# Nanobody mutations against a Calditrichota anti-sigma factor antagonist

Target, an anti-sigma factor antagonist from Calditrichota: MREKTVHFVENQKGDVTILSVKGNLAHKEDMDKLNSYVMSVVEKNGPKIILDLKNVSMISSLGIGGIIRAMRLVREKKGDVKLTSVNASVRKVFDITKLNEIIEIHNSSESALEAFALNGPTGG

Starting nanobody (both chains are numbered sequentially): QVQLQESGGGLVQAGDSLRLSCAASGRTFAIFMQGWFRQAPGKEREFVAGIIRGFEFTHYADFVKGRFTISRDNVKNTVYLQMNSLKPEDTAVYYCAAFGINFPSPQAEPDEYWGQGTQVTVSS

Here is the predicted structure of the unmutated complex.
Amino acid sequence: MREKTVHFVENQKGDVTILSVKGNLAHKEDMDKLNSYVMSVVEKNGPKIILDLKNVSMISSLGIGGIIRAMRLVREKKGDVKLTSVNASVRKVFDITKLNEIIEIHNSSESALEAFALNGPTGG
Amino acid sequence: QVQLQESGGGLVQAGDSLRLSCAASGRTFAIFMQGWFRQAPGKEREFVAGIIRGFEFTHYADFVKGRFTISRDNVKNTVYLQMNSLKPEDTAVYYCAAFGINFPSPQAEPDEYWGQGTQVTVSS
Repeated sequence: MREKTVHFVENQKGDVTILSVKGNLAHKEDMDKLNSYVMSVVEKNGPKIILDLKNVSMISSLGIGGIIRAMRLVREKKGDVKLTSVNASVRKVFDITKLNEIIEIHNSSESALEAFALNGPTGG
Repeated sequence: QVQLQESGGGLVQAGDSLRLSCAASGRTFAIFMQGWFRQAPGKEREFVAGIIRGFEFTHYADFVKGRFTISRDNVKNTVYLQMNSLKPEDTAVYYCAAFGINFPSPQAEPDEYWGQGTQVTVSS
């Protein structure tokens, strides 16, 4: 039985949107909601996204796949997705599989914002 | 819960090609990523290539330099590593691996499954 419905809180910092993800990223429905929401934000706010996972209660293999899919969709729109507040289990898998070289993981939203600023002109 | 069986290794000459196969069985729905690693004697195991389950997102270690291609056959539940332009420094035991995260706690260890390995030897 699923205990928490995934939902999102936006915080806009310049041309970067910080999406705080809350609840579970455990089932296909959660992944679909994440991808749909991210793309709606890209459409209205631009394609620079920080996903803050601090308040994610559960994350599964489907959830991780959904995050990578979101990154790919945003990159097709000439943007990027950066992660923050990634728990130790997820970080370990990303390190072993070298996904940490594909998607940026930051210790804080401030660090991720600074990384977007260093990429030069806005992409979107 | 997931069993991995590699095949396709052998002794070849520099410049030759080999195709490695990794058949997966068991609870493969819990896997988000499959990949290939290699280990030469006296060296640490190193990542070669990975593919994300559910859509074809592939990534490679820098030393591959376009010589290797990872792919997946969903019907056979098999992952392949096509290895072209082989060099003596590619000599190693090649391991198939699969990774999943399915946990109620952020402190849980990720699932790792490894094959027994297949020897690839490239003579000059």

All structures and binding outcomes described here were predicted computationally rather than measured.

## F99Y/P110E

In CDR3 of the starting nanobody, the first reference, F99 rested against target I96 and T97, and P110 against target S89, K92 and V93. Computed binding fell sharply with F99Y/P110E. No reliable complex was predicted. Added polarity may have suited this partly hydrophobic surface poorly, but the two effects could not be separated.

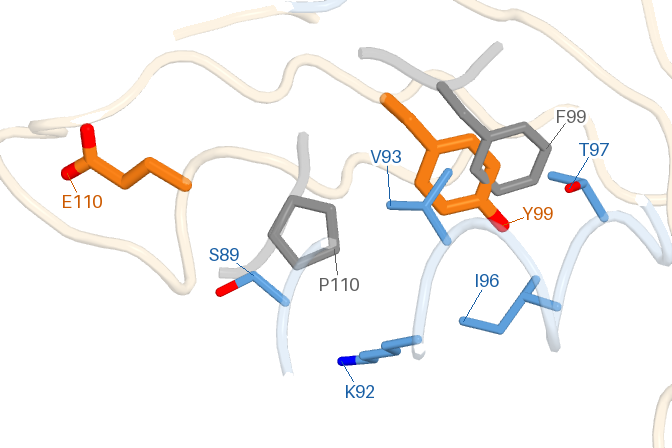
F99Y/P110E near target S89, K92, V93, I96 and T97, with old side chains gray, new ones orange and target residues blue. Dashes in these pictures mark polar contacts in a single prediction; some don't hold up in repeat predictions, and the text doesn't count them.

## F32Y

F32 in CDR1 contacted target S61, I64, V93 and L99. The F32Y design was expected to be a stronger binder and became the reference. Y32 lay against target S61 and L62, while binder M33 gained target S61 and I64, and binder I52 reached target G65. The hydroxyl probably favored a less buried ring position, leaving room for methionine.

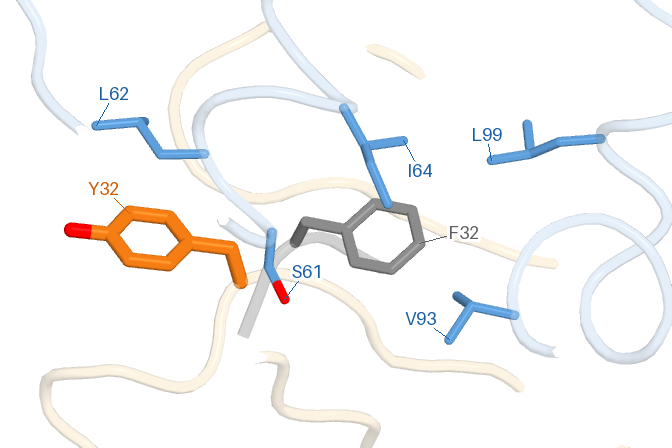
F32Y with target S61, L62, I64, V93 and L99.

## F99G

F99G removed the ring that covered target I96 and T97. The mutation was predicted to be very harmful, and no dependable pose emerged. Glycine probably left a hydrophobic gap and loosened CDR3.

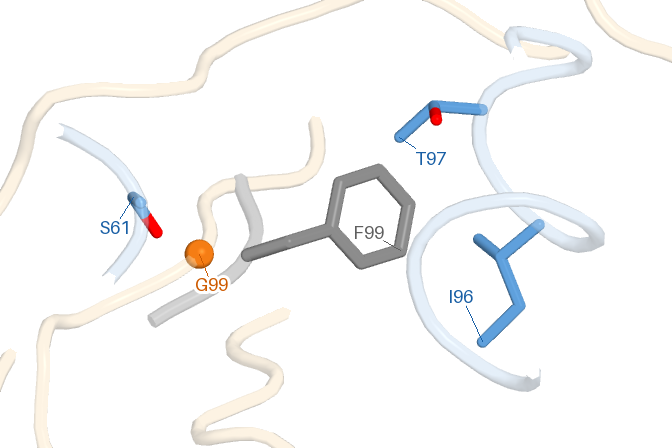
F99G with target S61, I96 and T97.

## P106H

P106 in CDR3 had no consistent contact with the target. P106H was predicted to be harmless but brought no gain, so the reference stood. Histidine also formed no lasting contact, which probably explained the tolerance.

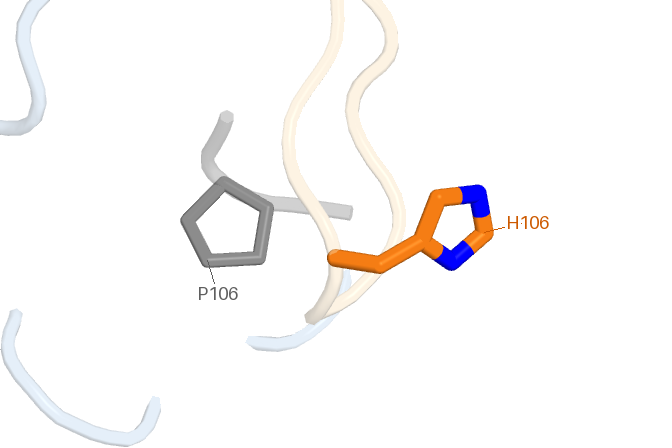
P106H, with the old binder overlaid on the new pose and no target residue near enough to draw.

## I101D

I101 in CDR3 touched target S60, I64 and V93. Computed binding stayed about level with I101D, which was not kept. Aspartate retained S60 and hydrogen-bonded to the side chain and backbone of target S61, which also bonded to the backbone of binder Y32. These polar interactions may have offset the lost packing on I64 and V93.

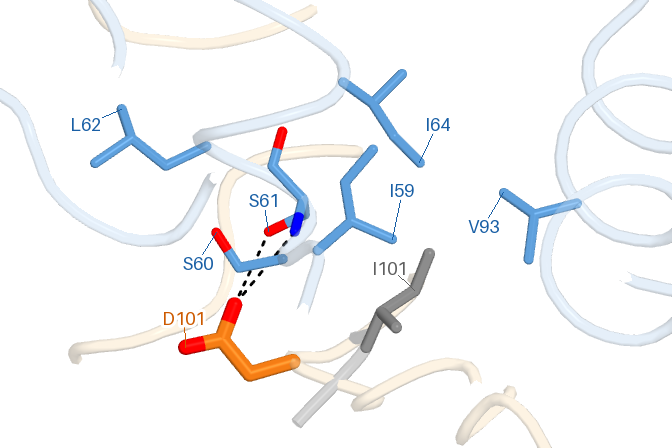
I101D with target I59, S60, S61, L62, I64 and V93.

## F55Y

F55 in CDR2 lay across target L62, G65, G66 and R69, and its backbone hydrogen-bonded to target R72. The F55Y design was expected to bind about as well as the reference and did not replace it. Tyrosine kept the packing and bonded to the L62 backbone, but no longer to R72. Either flat ring seemed to suit the helix face left open by the glycines.

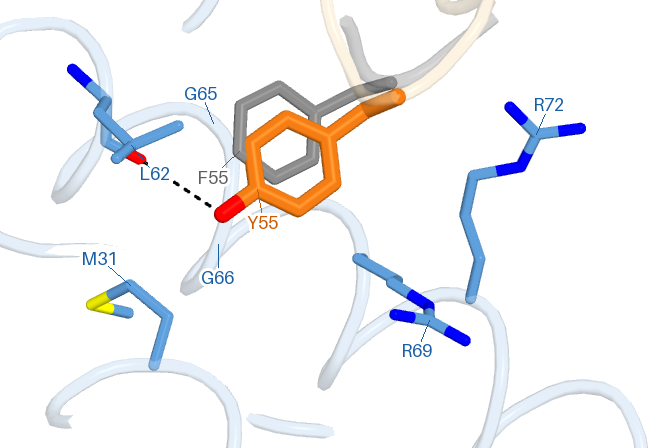
F55Y with target M31, L62, G65, G66, R69 and R72.

## Y32L/M33S

In CDR1, Y32 touched target S61 and L62, and M33 spanned target S61, I64, V93 and T97. Y32L/M33S was expected to be a weaker binder. L32 contacted S61 and I64, whereas S33 retained only T97. Serine was probably too short and polar to cover the hydrophobic patch, although losing the ring at 32 may also have contributed.

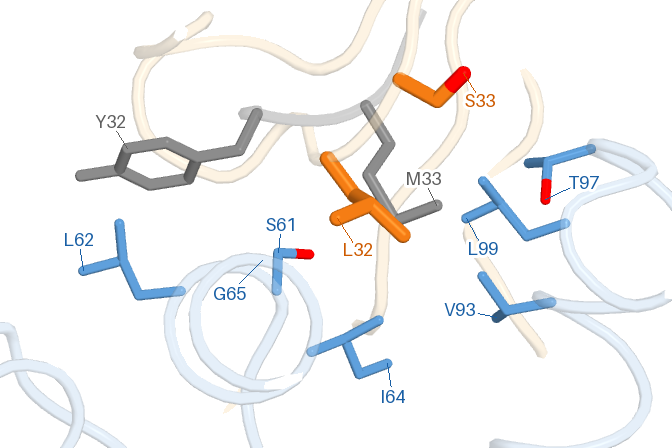
Y32L/M33S with target S61, L62, I64, G65, V93, T97 and L99.

## Y32E

Y32E placed a carboxylate where the ring had met target S61 and L62. Computed binding went down. Glutamate hydrogen-bonded to the S61 side chain and backbone, but the L62 contact disappeared, as did those of binder M33 with target S61 and I64 and of binder I52 with target G65. The new bonds apparently could not replace the packing that tyrosine had supported.

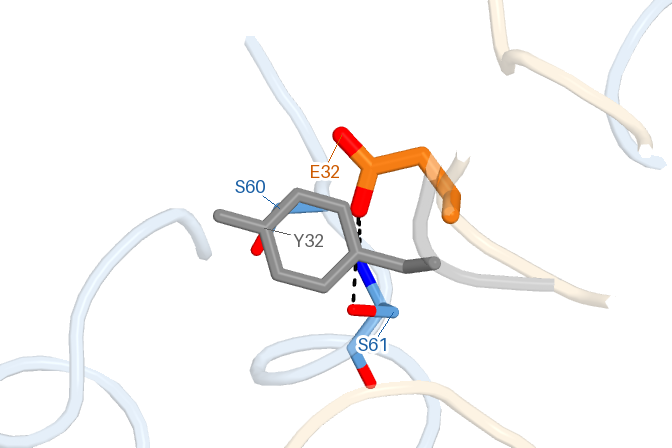
Y32E with target S60 and S61, the old binder overlaid on the new pose.

## F99G/I101E

F99 covered target I96 and T97, and I101 touched target S60, I64 and V93. Mutating them together to glycine and glutamate was predicted to be severely harmful, leaving no trustworthy complex. F99G alone had done the same, so the design revealed little about glutamate at 101.

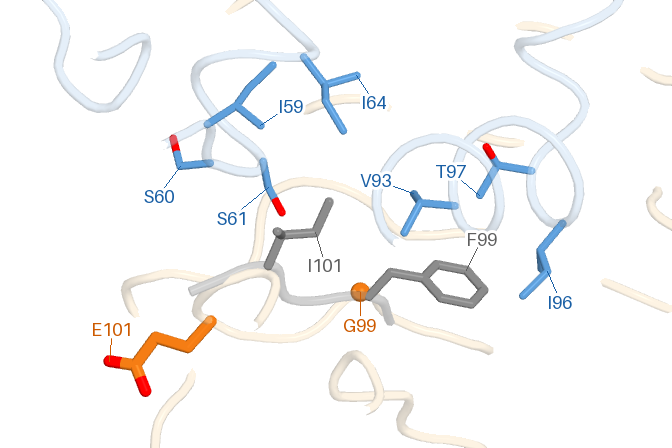
F99G/I101E overlaid on the earlier pose, with target I59, S60, S61, I64, V93, I96 and T97.

## F57L/P104E

F57 in CDR2 sat against target I68, R72 and L99, while P104 in CDR3 only grazed target M58. The F57L/P104E design was expected to be a much weaker binder. L57 touched I68 and R69 but lost R72 and L99, and E104 made no stable contact. The backbone partner of binder H59 shifted from target T97 to K98. Leucine may have underfilled the site, though removing proline could also have disturbed CDR3.

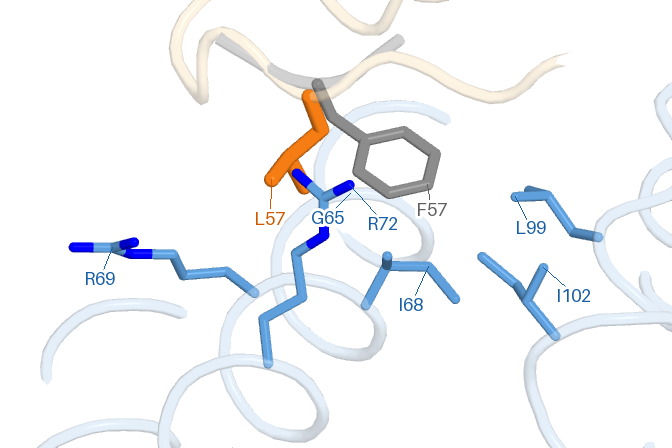
F57L with target G65, I68, R69, R72, L99 and I102.

## G100I/F103I

In CDR3, G100 brushed target S61, and F103 contacted target M58, I59 and S89. Computed binding went up with G100I/F103I, and this design, still carrying Y32, became the reference.

I100 remained only marginally in contact with S61. I103 kept S89 and formed a backbone-to-backbone hydrogen bond with I59, while the backbones of binder F99 and I101 gained bonds to target S61. The branched side chains may have steadied the loop in a shape suited to these bonds, but neither mutation was tested alone.

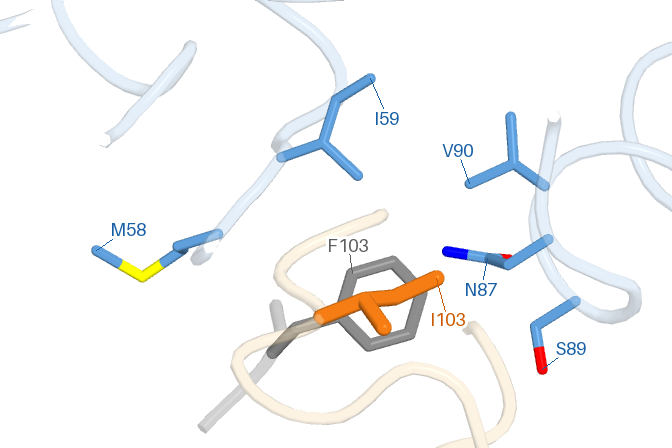
F103I with target M58, I59, N87, S89 and V90.

## F55L/E112N

F55 covered target L62, G65, G66 and R69, while E112 in CDR3 was only just within reach of target I96. F55L/E112N was predicted to be harmful. L55 lost L62 and G66, and its backbone took over the bond to target R72 from binder E56. N112 stayed peripheral. Reduced coverage of the helix was the likelier cause, although the charge change at 112 could not be excluded.

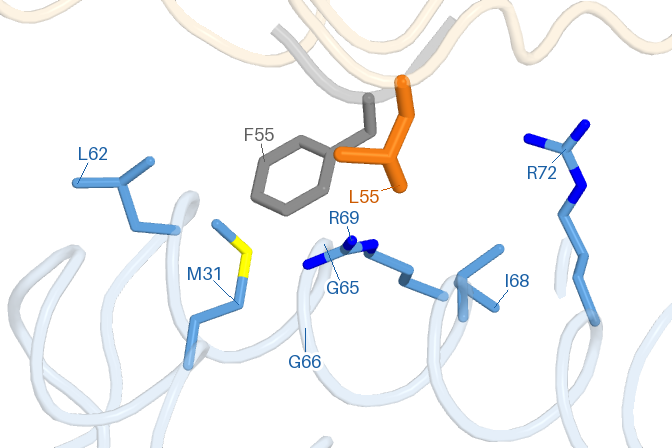
F55L with target M31, L62, G65, G66, I68, R69 and R72.

## Y32F/I103Y

Y32 now touched only target L62, while I103 contacted target S89 and paired with the target I59 backbone. Computed binding was essentially unchanged by Y32F/I103Y, and the reference was retained. F32 returned to target I64 and V93, as binder M33 moved from target S61 and I64 toward T97 and L99. Y103 spread over target V56 through I59, N87 and V90 but lost the backbone bond. Because tyrosine at 32 had been favored earlier, opposing effects may have cancelled.

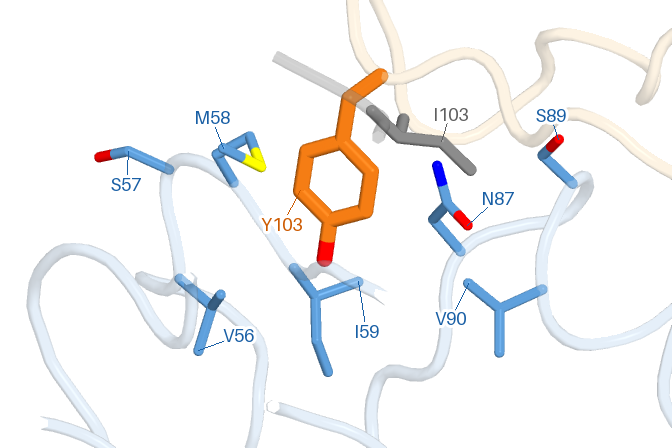
I103Y with target V56, S57, M58, I59, N87, S89 and V90.

## I100E/I101G

I100 skimmed target S61, whereas I101 contacted target S60, S61, I64 and V93 and bonded to S61 through its backbone. I100E/I101G was expected to give a weaker binder. E100 made little contact. G101 formed backbone bonds with S60 and S61 but lost the packing, and binder F99 lost its bond to S61. Unlike aspartate earlier, glycine offered no compensating side-chain bonds. That, or a looser loop from either mutation, may have explained the decline.

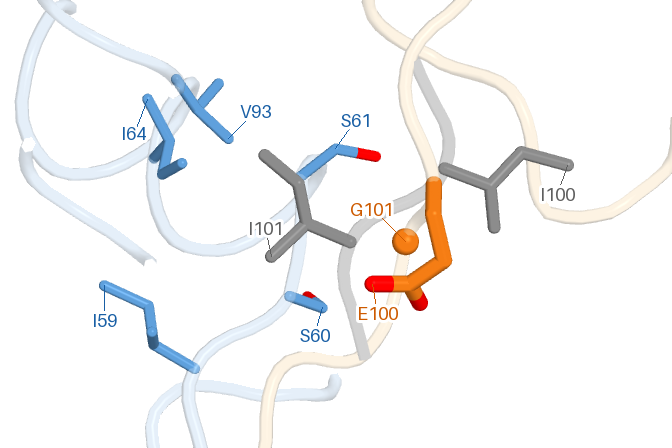
I100E/I101G with target I59, S60, S61, I64 and V93.

## E56W

E56 in CDR2 hydrogen-bonded to target R72 through its backbone. With E56W, computed binding dropped. Tryptophan made only glancing contact with R72, and the bond was gone. Its bulk may have shifted the loop, and any attraction between glutamate and arginine would also have been lost.

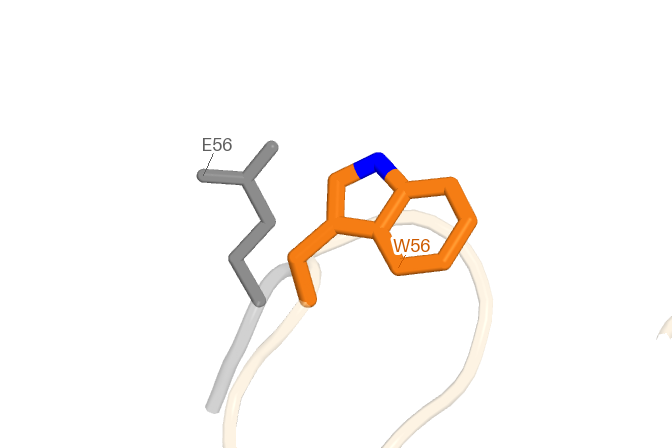
E56W, with no target residue near enough to draw.

## Final design and target preferences

The best design carried F32Y/G100I/F103I. It had a confidently modelled interface and was expected to be a much stronger binder than the starting nanobody.

Final sequence: QVQLQESGGGLVQAGDSLRLSCAASGRTFAIYMQGWFRQAPGKEREFVAGIIRGFEFTHYADFVKGRFTISRDNVKNTVYLQMNSLKPEDTAVYYCAAFIINIPSPQAEPDEYWGQGTQVTVSS

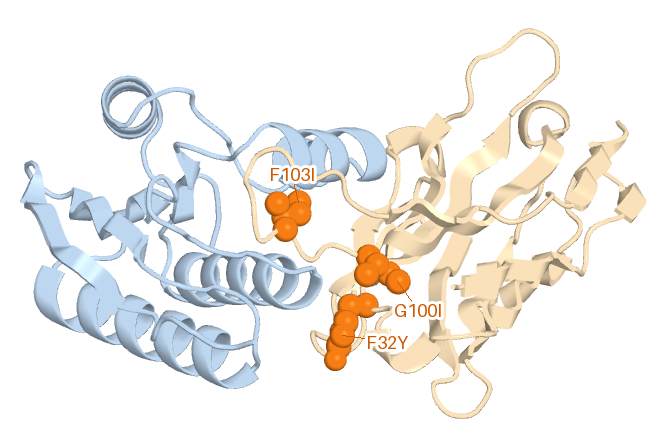
The final complex, with the target pale blue, the binder pale orange and side chains that differ from the start as orange spheres.

The predictions favored hydrophobic coverage of the target's helices, supported by backbone hydrogen bonds to target I59 and S61. Binder F99 on target I96 and T97 appeared especially sensitive, since every design that replaced it lost a reliable pose. Aromatic rings were also preferred at binder 55, over target G65 and G66, and at 57, against target I68, R72 and L99, although leucine was tested at each only alongside another mutation. Tyrosine suited binder 32, with M33 covering target I64 and V93.

In CDR3, the predictions favored isoleucines at 100 and 103 as a pair, while 101 accepted either hydrophobic isoleucine or hydrogen-bonding aspartate. They argued against glycine at 99, glutamate at 32 and tryptophan in place of E56, and less directly against shrinking 33 or 101. New side-chain hydrogen bonds did not raise computed binding in the designs where packing was given up for them.